The surface covered by this binder was helical, a greasy stretch of phenylalanine, leucine and methionine side chains bordered by charged and polar ones. It belonged to an endoplasmic reticulum transmembrane protein from flowering plants (Mesangiospermae). The binder was a 65-residue miniprotein of two helices joined by a loop. All structures and changes in binding described here were computed, not measured.

Target sequence: MSNYTLEGSLMGFLLFLLLMIDRLHYYIRELRALRKTMEAVKKQNRGFEEGKNGSAEEVKSLGENISSLKTKIVKLESERETKEKEVKAAQANVGALKSQSEGFLMEYDRLLEENQNLRNQLQSVDQSLSHSDIKKNT

Starting binder: DKALRIIQKIIKDEIKILKEIAEIIKEIMKKNPKMRKKAERIIKEIEIDIKLGEFFLKFAKKLLA

Modelled complex:
């Protein structure tokens, strides 16, 4: 009973982990899209700025923000890849445990069948020996 | 127990990453109001995923306790 609950929960957690990896991939893509938009705005501001005071500081600040964002995106992508590998390892571990459990259950069922078969053979032998002993009382 | 602890750790780390992404998007939204509408939608989606992850963490803790 508790094994079924645990196994079902592990499957649910694995599905959630896969969903989370997909969501991280989506969000990192969205961050890259936002970065590209900021680069386009920076490029527009640079061209526009050549006629304005004060915009040079804004373009510099935007450039620093874009550089920081690029670094954070690379870090996030690396972390996502690490977590994806960890999820795949966890899937393999759960799969191995499930296969081992299935192997144990199959062997246990086989041993139970063998035990019952041996008991049936012993019961038949006992009956034959009892009947044979009776018939041998000559 | 080992597999559940590994899964719990992975969920915790993924929630941390989601929070980092949300903070980055909030900073972008502050600095670029033109992107506010899309950024707000993404942040709401991240917060939903974080809440779901926190639910699974609580459930995992109950199973381990």
């Amino acid at each position: 009973m508790s094994n079924y609950t645990l196994e079902g929960s592990l499957m649910g957690f694995l599905l959630f982990l896969l969903l989370m990896i997909d969501r991280l991939h989506y969000y990192i893509r969205e961050l890259r899209a936002l970065r590209k938009t900021m680069e386009a705005v920076k490029k527009q501001n640079r061209g526009f700025e050549e006629g304005k005071n004060g915009s040079a500081e804004e373009v510099k600040s935007l450039g620093e923000n874009i550089s920081s964002l690029k670094t954070k995106i690379v870090k996030l992508e690396s972390e996502r890849e690490t977590k994806e590998k960890e999820v795949k390892a966890a899937q393999a571990n759960v799969g191995a445990l499930k296969s081992q459990s299935e192997g144990f259950l199959m062997e246990y069922d086989r041993l139970l069948e063998e035990n019952q078969n041996l008991r049936n053979q012993l019961q038949s032998v006992d009956q034959s020996l009892s009947h044979s002993d009776i018939k041998k009382n000559t | 127990d080992k597999a559940l602890r590994i899964i719990q750790k992975i969920i915790k780390d993924e929630i941390k990453i989601l929070k980092e992404i949300a903070e980055i998007i909030k900073e972008i939204m502050k600095k670029n109001p033109k992107m506010r509408k899309k950024a707000e939608r993404i942040i709401k989606e991240i917060e939903i995923d974080i809440k779901l992850g926190e639910f699974f963490l609580k459930f995992a803790k109950k199973l381990l306790a």

Each trial altered the template, meaning the best design so far, and was judged against it.

The first trial made I10W in the binder's first helix, where isoleucine had rested against target L17, E86 and V87. The substitution was predicted to reduce affinity. The variant could not be placed reliably, so its contacts were unknown, but the indole may have been too bulky for the space.

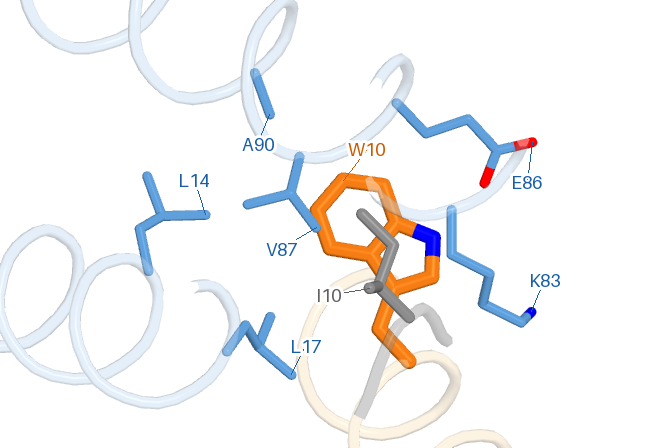
I10W near target L17, E86 and V87, with the old side chain gray, the new one orange and target residues blue. In every panel, a dashed line is a polar contact in that particular model; the discussion ignores those that don't recur across predictions.

D13E and D49M came together. Binder D13 had formed a salt bridge with target K83, while D49, in the second helix, had bridged to target R23 and hydrogen-bonded to target Y27. With both introduced, the predicted complex was weaker. Its geometry was uncertain; methionine's inability to replace those polar bonds was a plausible cause, though neither substitution was isolated.

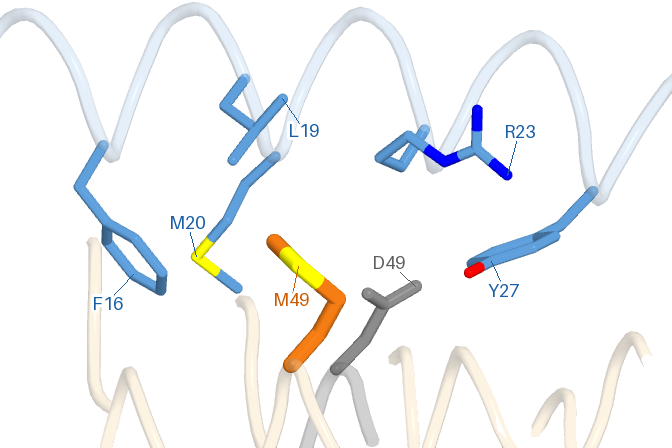
D49M near target M20, R23 and Y27.

K38E and F56M altered a salt bridge to target E30 and a ring lying against target F13 and F16, respectively. Here modelled binding held steady. Binder M56 kept both contacts, while E38 only grazed target L34. Binder R41 took up the bridge to E30 and bonded to target Y26, perhaps compensating.

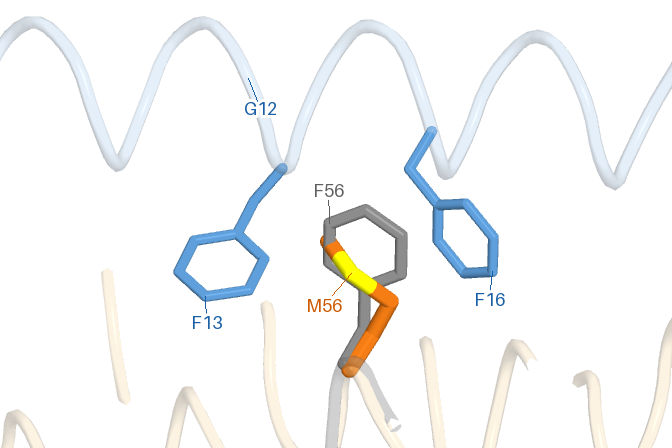
F56M beside target G12, F13 and F16.

K34V replaced a loop lysine that had no persistent contact with the target. It was predicted to leave binding unchanged. Valine made no steady contact either, consistent with a position outside the interface.

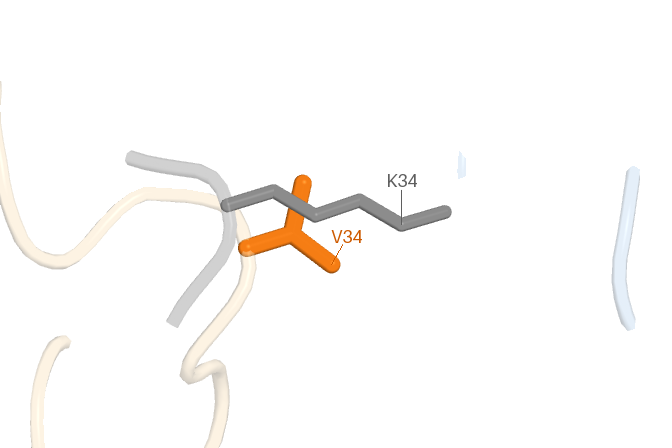
K34V, with no target residue close enough to draw.

E14I changed a first-helix glutamate that lay against target M20. The variant's predicted affinity came out ahead, and it became the template. Isoleucine reached both M20 and target L24, and binder I7 gained target L14, while binder D49 gained a contact with M20 that L18 lost. Removing a carboxylate from these oily surroundings probably spared the cost of stripping away its water.

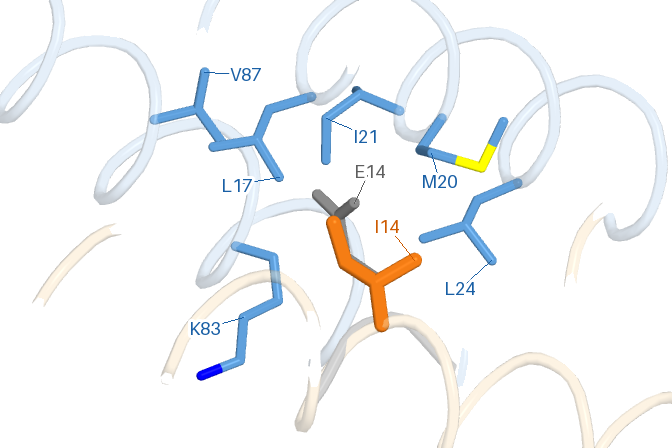
E14I among target L17, M20, I21 and L24.

E27Y and E45F replaced two binder glutamates, the first paired with target K72, the second paired with target R23 and touching target Y27. The combination was predicted to reduce affinity. The new tyrosine hydrogen-bonded to target N65 and the phenylalanine stayed against target Y27, but both salt bridges were gone, which likely outweighed what the rings offered.

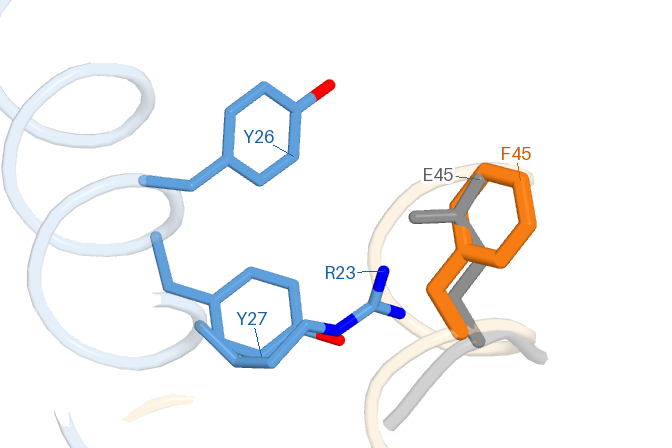
E45F near target R23, Y26 and Y27.

L52A shortened a second-helix leucine touching target F16. With it introduced, the modelled complex was about as tight as before. Alanine still reached F16, suggesting that the extra carbons had contributed little.

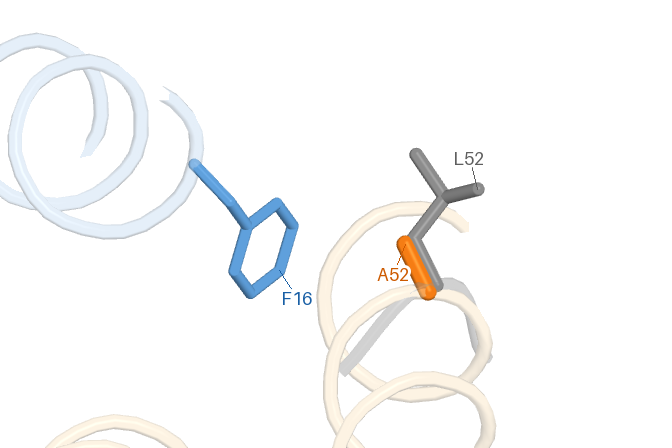
L52A beside target F16.

I6Q and K38R were paired. Binder I6 had made no lasting target contact, and K38 had bridged to target E30. Here predicted binding rose, and both were carried forward. Arginine kept the bridge, while glutamine lay against target A90 and hydrogen-bonded to target N93. That added polar contact was an attractive explanation, although the credit could not be divided.

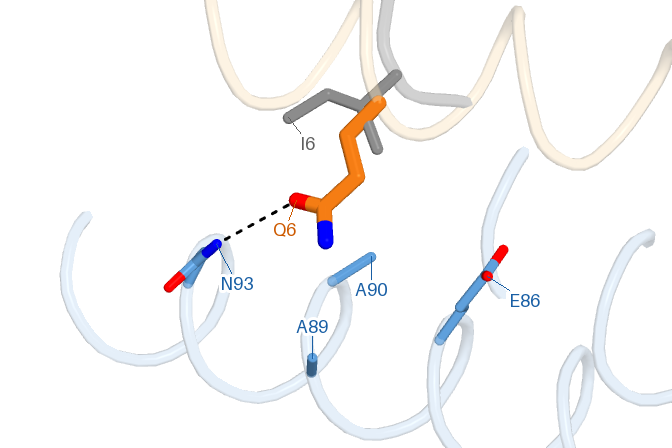
I6Q near target E86, A89, A90 and N93.

I24L and M35N changed a first-helix residue touching target K72 and a loop residue touching target L34, T37 and M38. They were predicted to weaken binding. Leucine added target L31; asparagine kept L34 and hydrogen-bonded to T37 but left M38. Elsewhere, binder I46 lost its backbone hydrogen bond to target Y27. These mixed changes did not identify a cause.

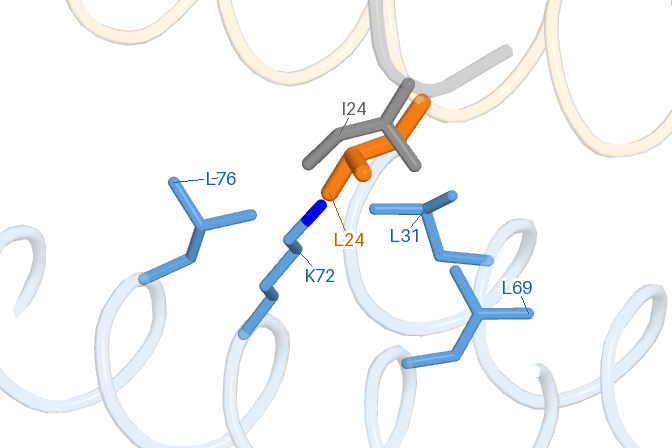
I24L among target L31, L69, K72 and L76.

N32S, at a loop residue that only brushed target M38, was combined with L52A, again beside target F16. Predicted affinity came out even with the template's. Serine had no steady partner and alanine retained F16, so neither original side chain seemed important.

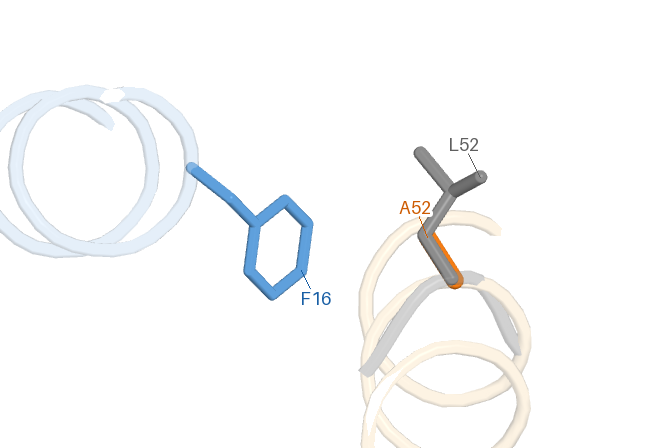
L52A next to target F16.

K62R exchanged a second-helix lysine that had no regular target partner. The prediction classed it as neutral for affinity. Arginine found no partner either, and preserving the charge presumably disturbed little.

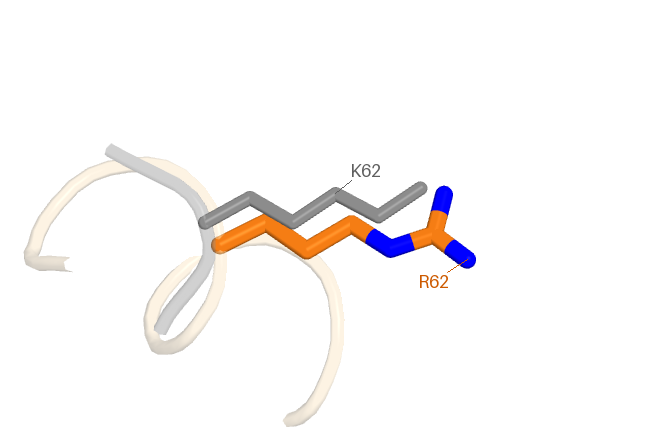
K62R, with no target residue near enough to show.

G53L and F56G redistributed bulk along the second helix, where G53 had scarcely met target F16 and F56 had lain against target F13 and F16. With both introduced, the computed complex was weaker. Leucine engaged target F16 and M20, but glycine hardly reached F13, and binder L63 lost that ring too. Since methionine had been tolerated at 56, the likely need was for hydrophobic bulk rather than aromaticity, although crowding by L53 could not be excluded.

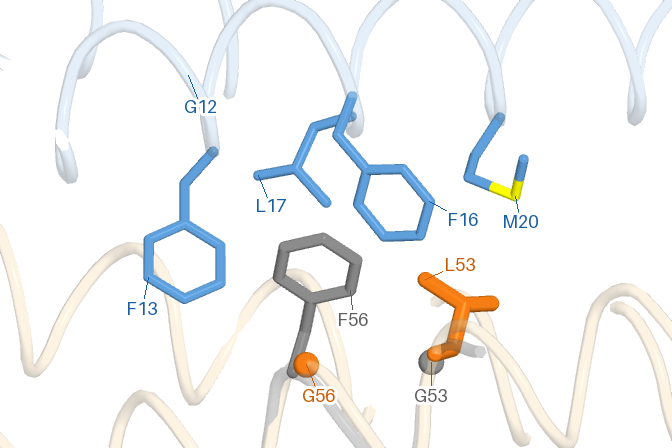
G53L and F56G facing target F13, F16 and M20.

D13H and E20K removed two first-helix acids. D13 had bridged to target K83 while lying near target E86, and E20 had sat near the like charge of target E79. Here predicted binding fell sharply. No dependable arrangement emerged for the complex. Losing the K83 bridge, and placing more positive charge near the target's lysines, may have been responsible.

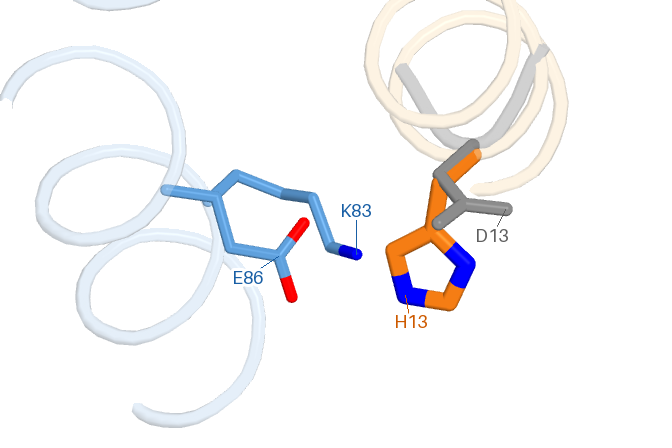
D13H near target K83 and E86, with the variant laid onto the earlier design's pose.

L4Y and R38Q altered a binder leucine against target L10 and F13 and the arginine bridging to target E30. They were predicted to weaken binding. Tyrosine kept both contacts and added hydrogen bonds to target S9 and the backbone of target L6, while glutamine lay against target L34 without the bridge. The new bonds may not have repaid the burial of a hydroxyl, but neither substitution could be blamed alone.

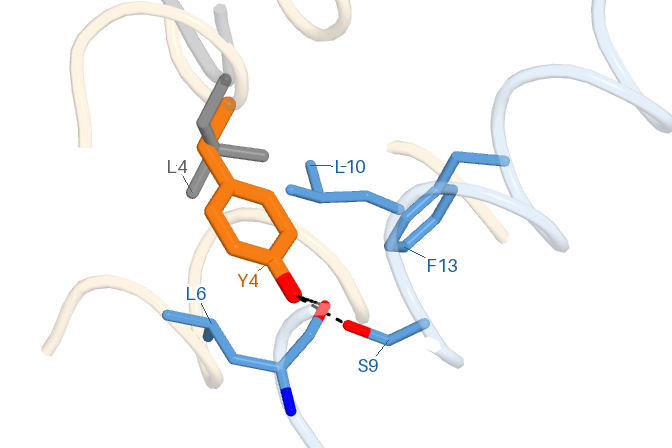
L4Y among target L6, S9, L10 and F13.

D1S changed the binder's first residue, which had no steady target contact, and M35N again replaced the loop methionine against target L34, T37 and M38. Predicted affinity came out far ahead, and the variant became the template. Serine made no lasting contact, asparagine kept only L34, and binder I14 lost target L24, so the contacts did not explain the gain. Because M35N had fared worse alongside I24L, its effect apparently either depended on its partner or was outweighed by it.

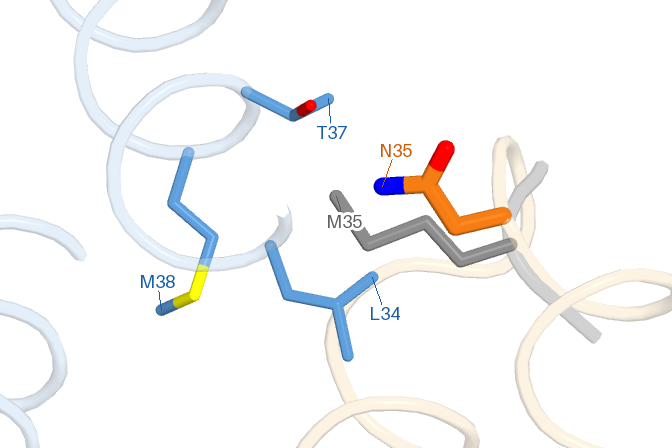
M35N near target L34, T37 and M38.

I10K put lysine in place of the isoleucine against target L17, E86 and V87. It was predicted to reduce affinity greatly. The binder shifted, lysine retained only L17, and binder Q6 lost target A90 and N93. Together with the tryptophan result, this suggested a site needing a compact, nonpolar side chain.

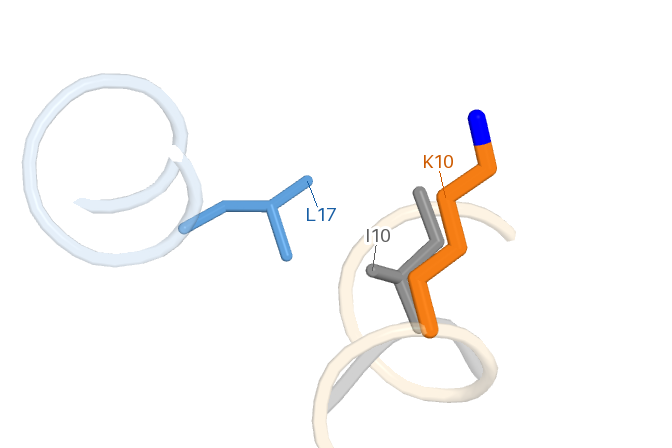
I10K beside target L17, with the old binder laid onto the new pose.

R38Q was then tried alone, at the arginine paired with target E30. The modelled complex was essentially no different in strength. Glutamine hydrogen-bonded to E30, so a positive charge seemed dispensable here, as the K38E trial had hinted. This cast suspicion on L4Y in the earlier pairing, although the template had since changed.

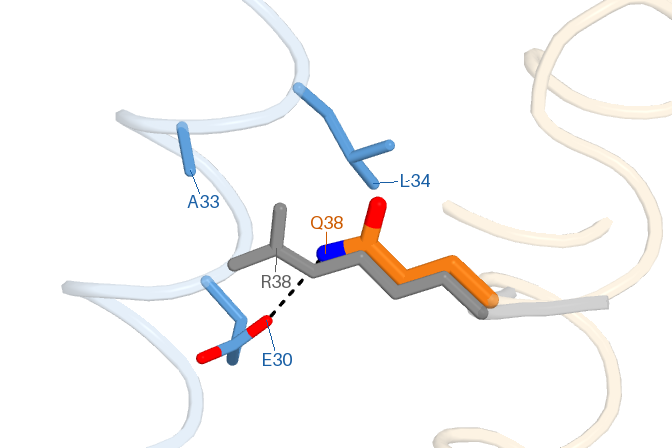
R38Q near target E30, A33 and L34.

E20Y replaced the binder glutamate near target E79. Here predicted binding stayed level. Tyrosine removed the like-charge pairing and settled against target K72 and L76, but binder I17 lost its contact with E79, so gains and losses may have cancelled.

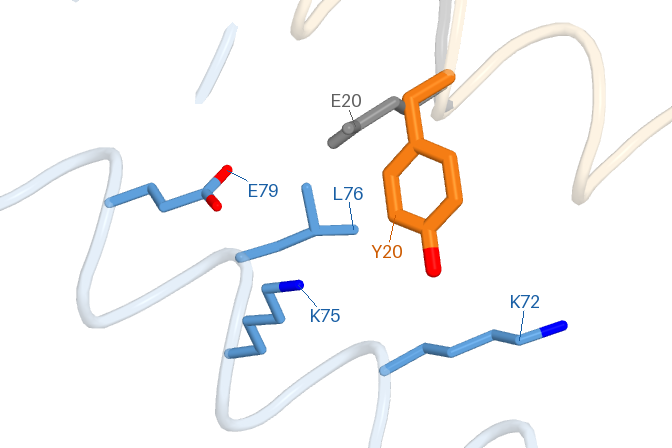
E20Y among target K72, K75, L76 and E79.

The best design overall carried D1S, I6Q, E14I, M35N and K38R. It was predicted to bind far better than the starting binder, with a confidently modelled interface.

Final binder: SKALRQIQKIIKDIIKILKEIAEIIKEIMKKNPKNRKRAERIIKEIEIDIKLGEFFLKFAKKLLA

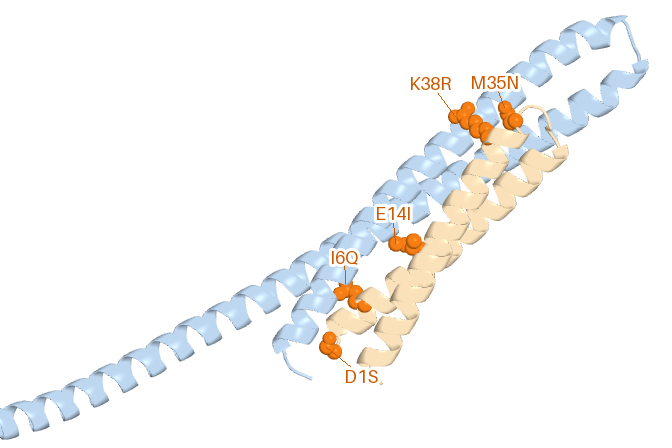
The whole final complex, with the target pale blue, the binder pale orange and side chains that differ from the start as orange spheres.

For this target, the predictions favored a hydrophobic core with polar partners around it. Binder L4, I7, I11, F56, F59, A60 and L63 surrounded target F13, while I17, L18, I21, I25 and I28 continued the nonpolar strip over target L24, Y27, L31 and L34, though most of these were never varied. The clearest preferences were for isoleucine at binder position 10, against target L17 and V87, and at 14, against target M20. Position 56 appeared to need a substantial hydrophobic side chain.

At the margins, designs did better keeping binder D13, E27, E45 and D49 opposite target K83, K72 and R23, although these acids were only changed in pairs of substitutions. Q6 with R38, and S1 with N35, were favored as combinations, while binder positions 20, 32, 34, 38, 52 and 62 tolerated change. The predictions argued against a large ring or a charge at 10 and, less directly, against glycine at 56, tyrosine at 4, and trading the acids' salt bridges for hydrophobic bulk.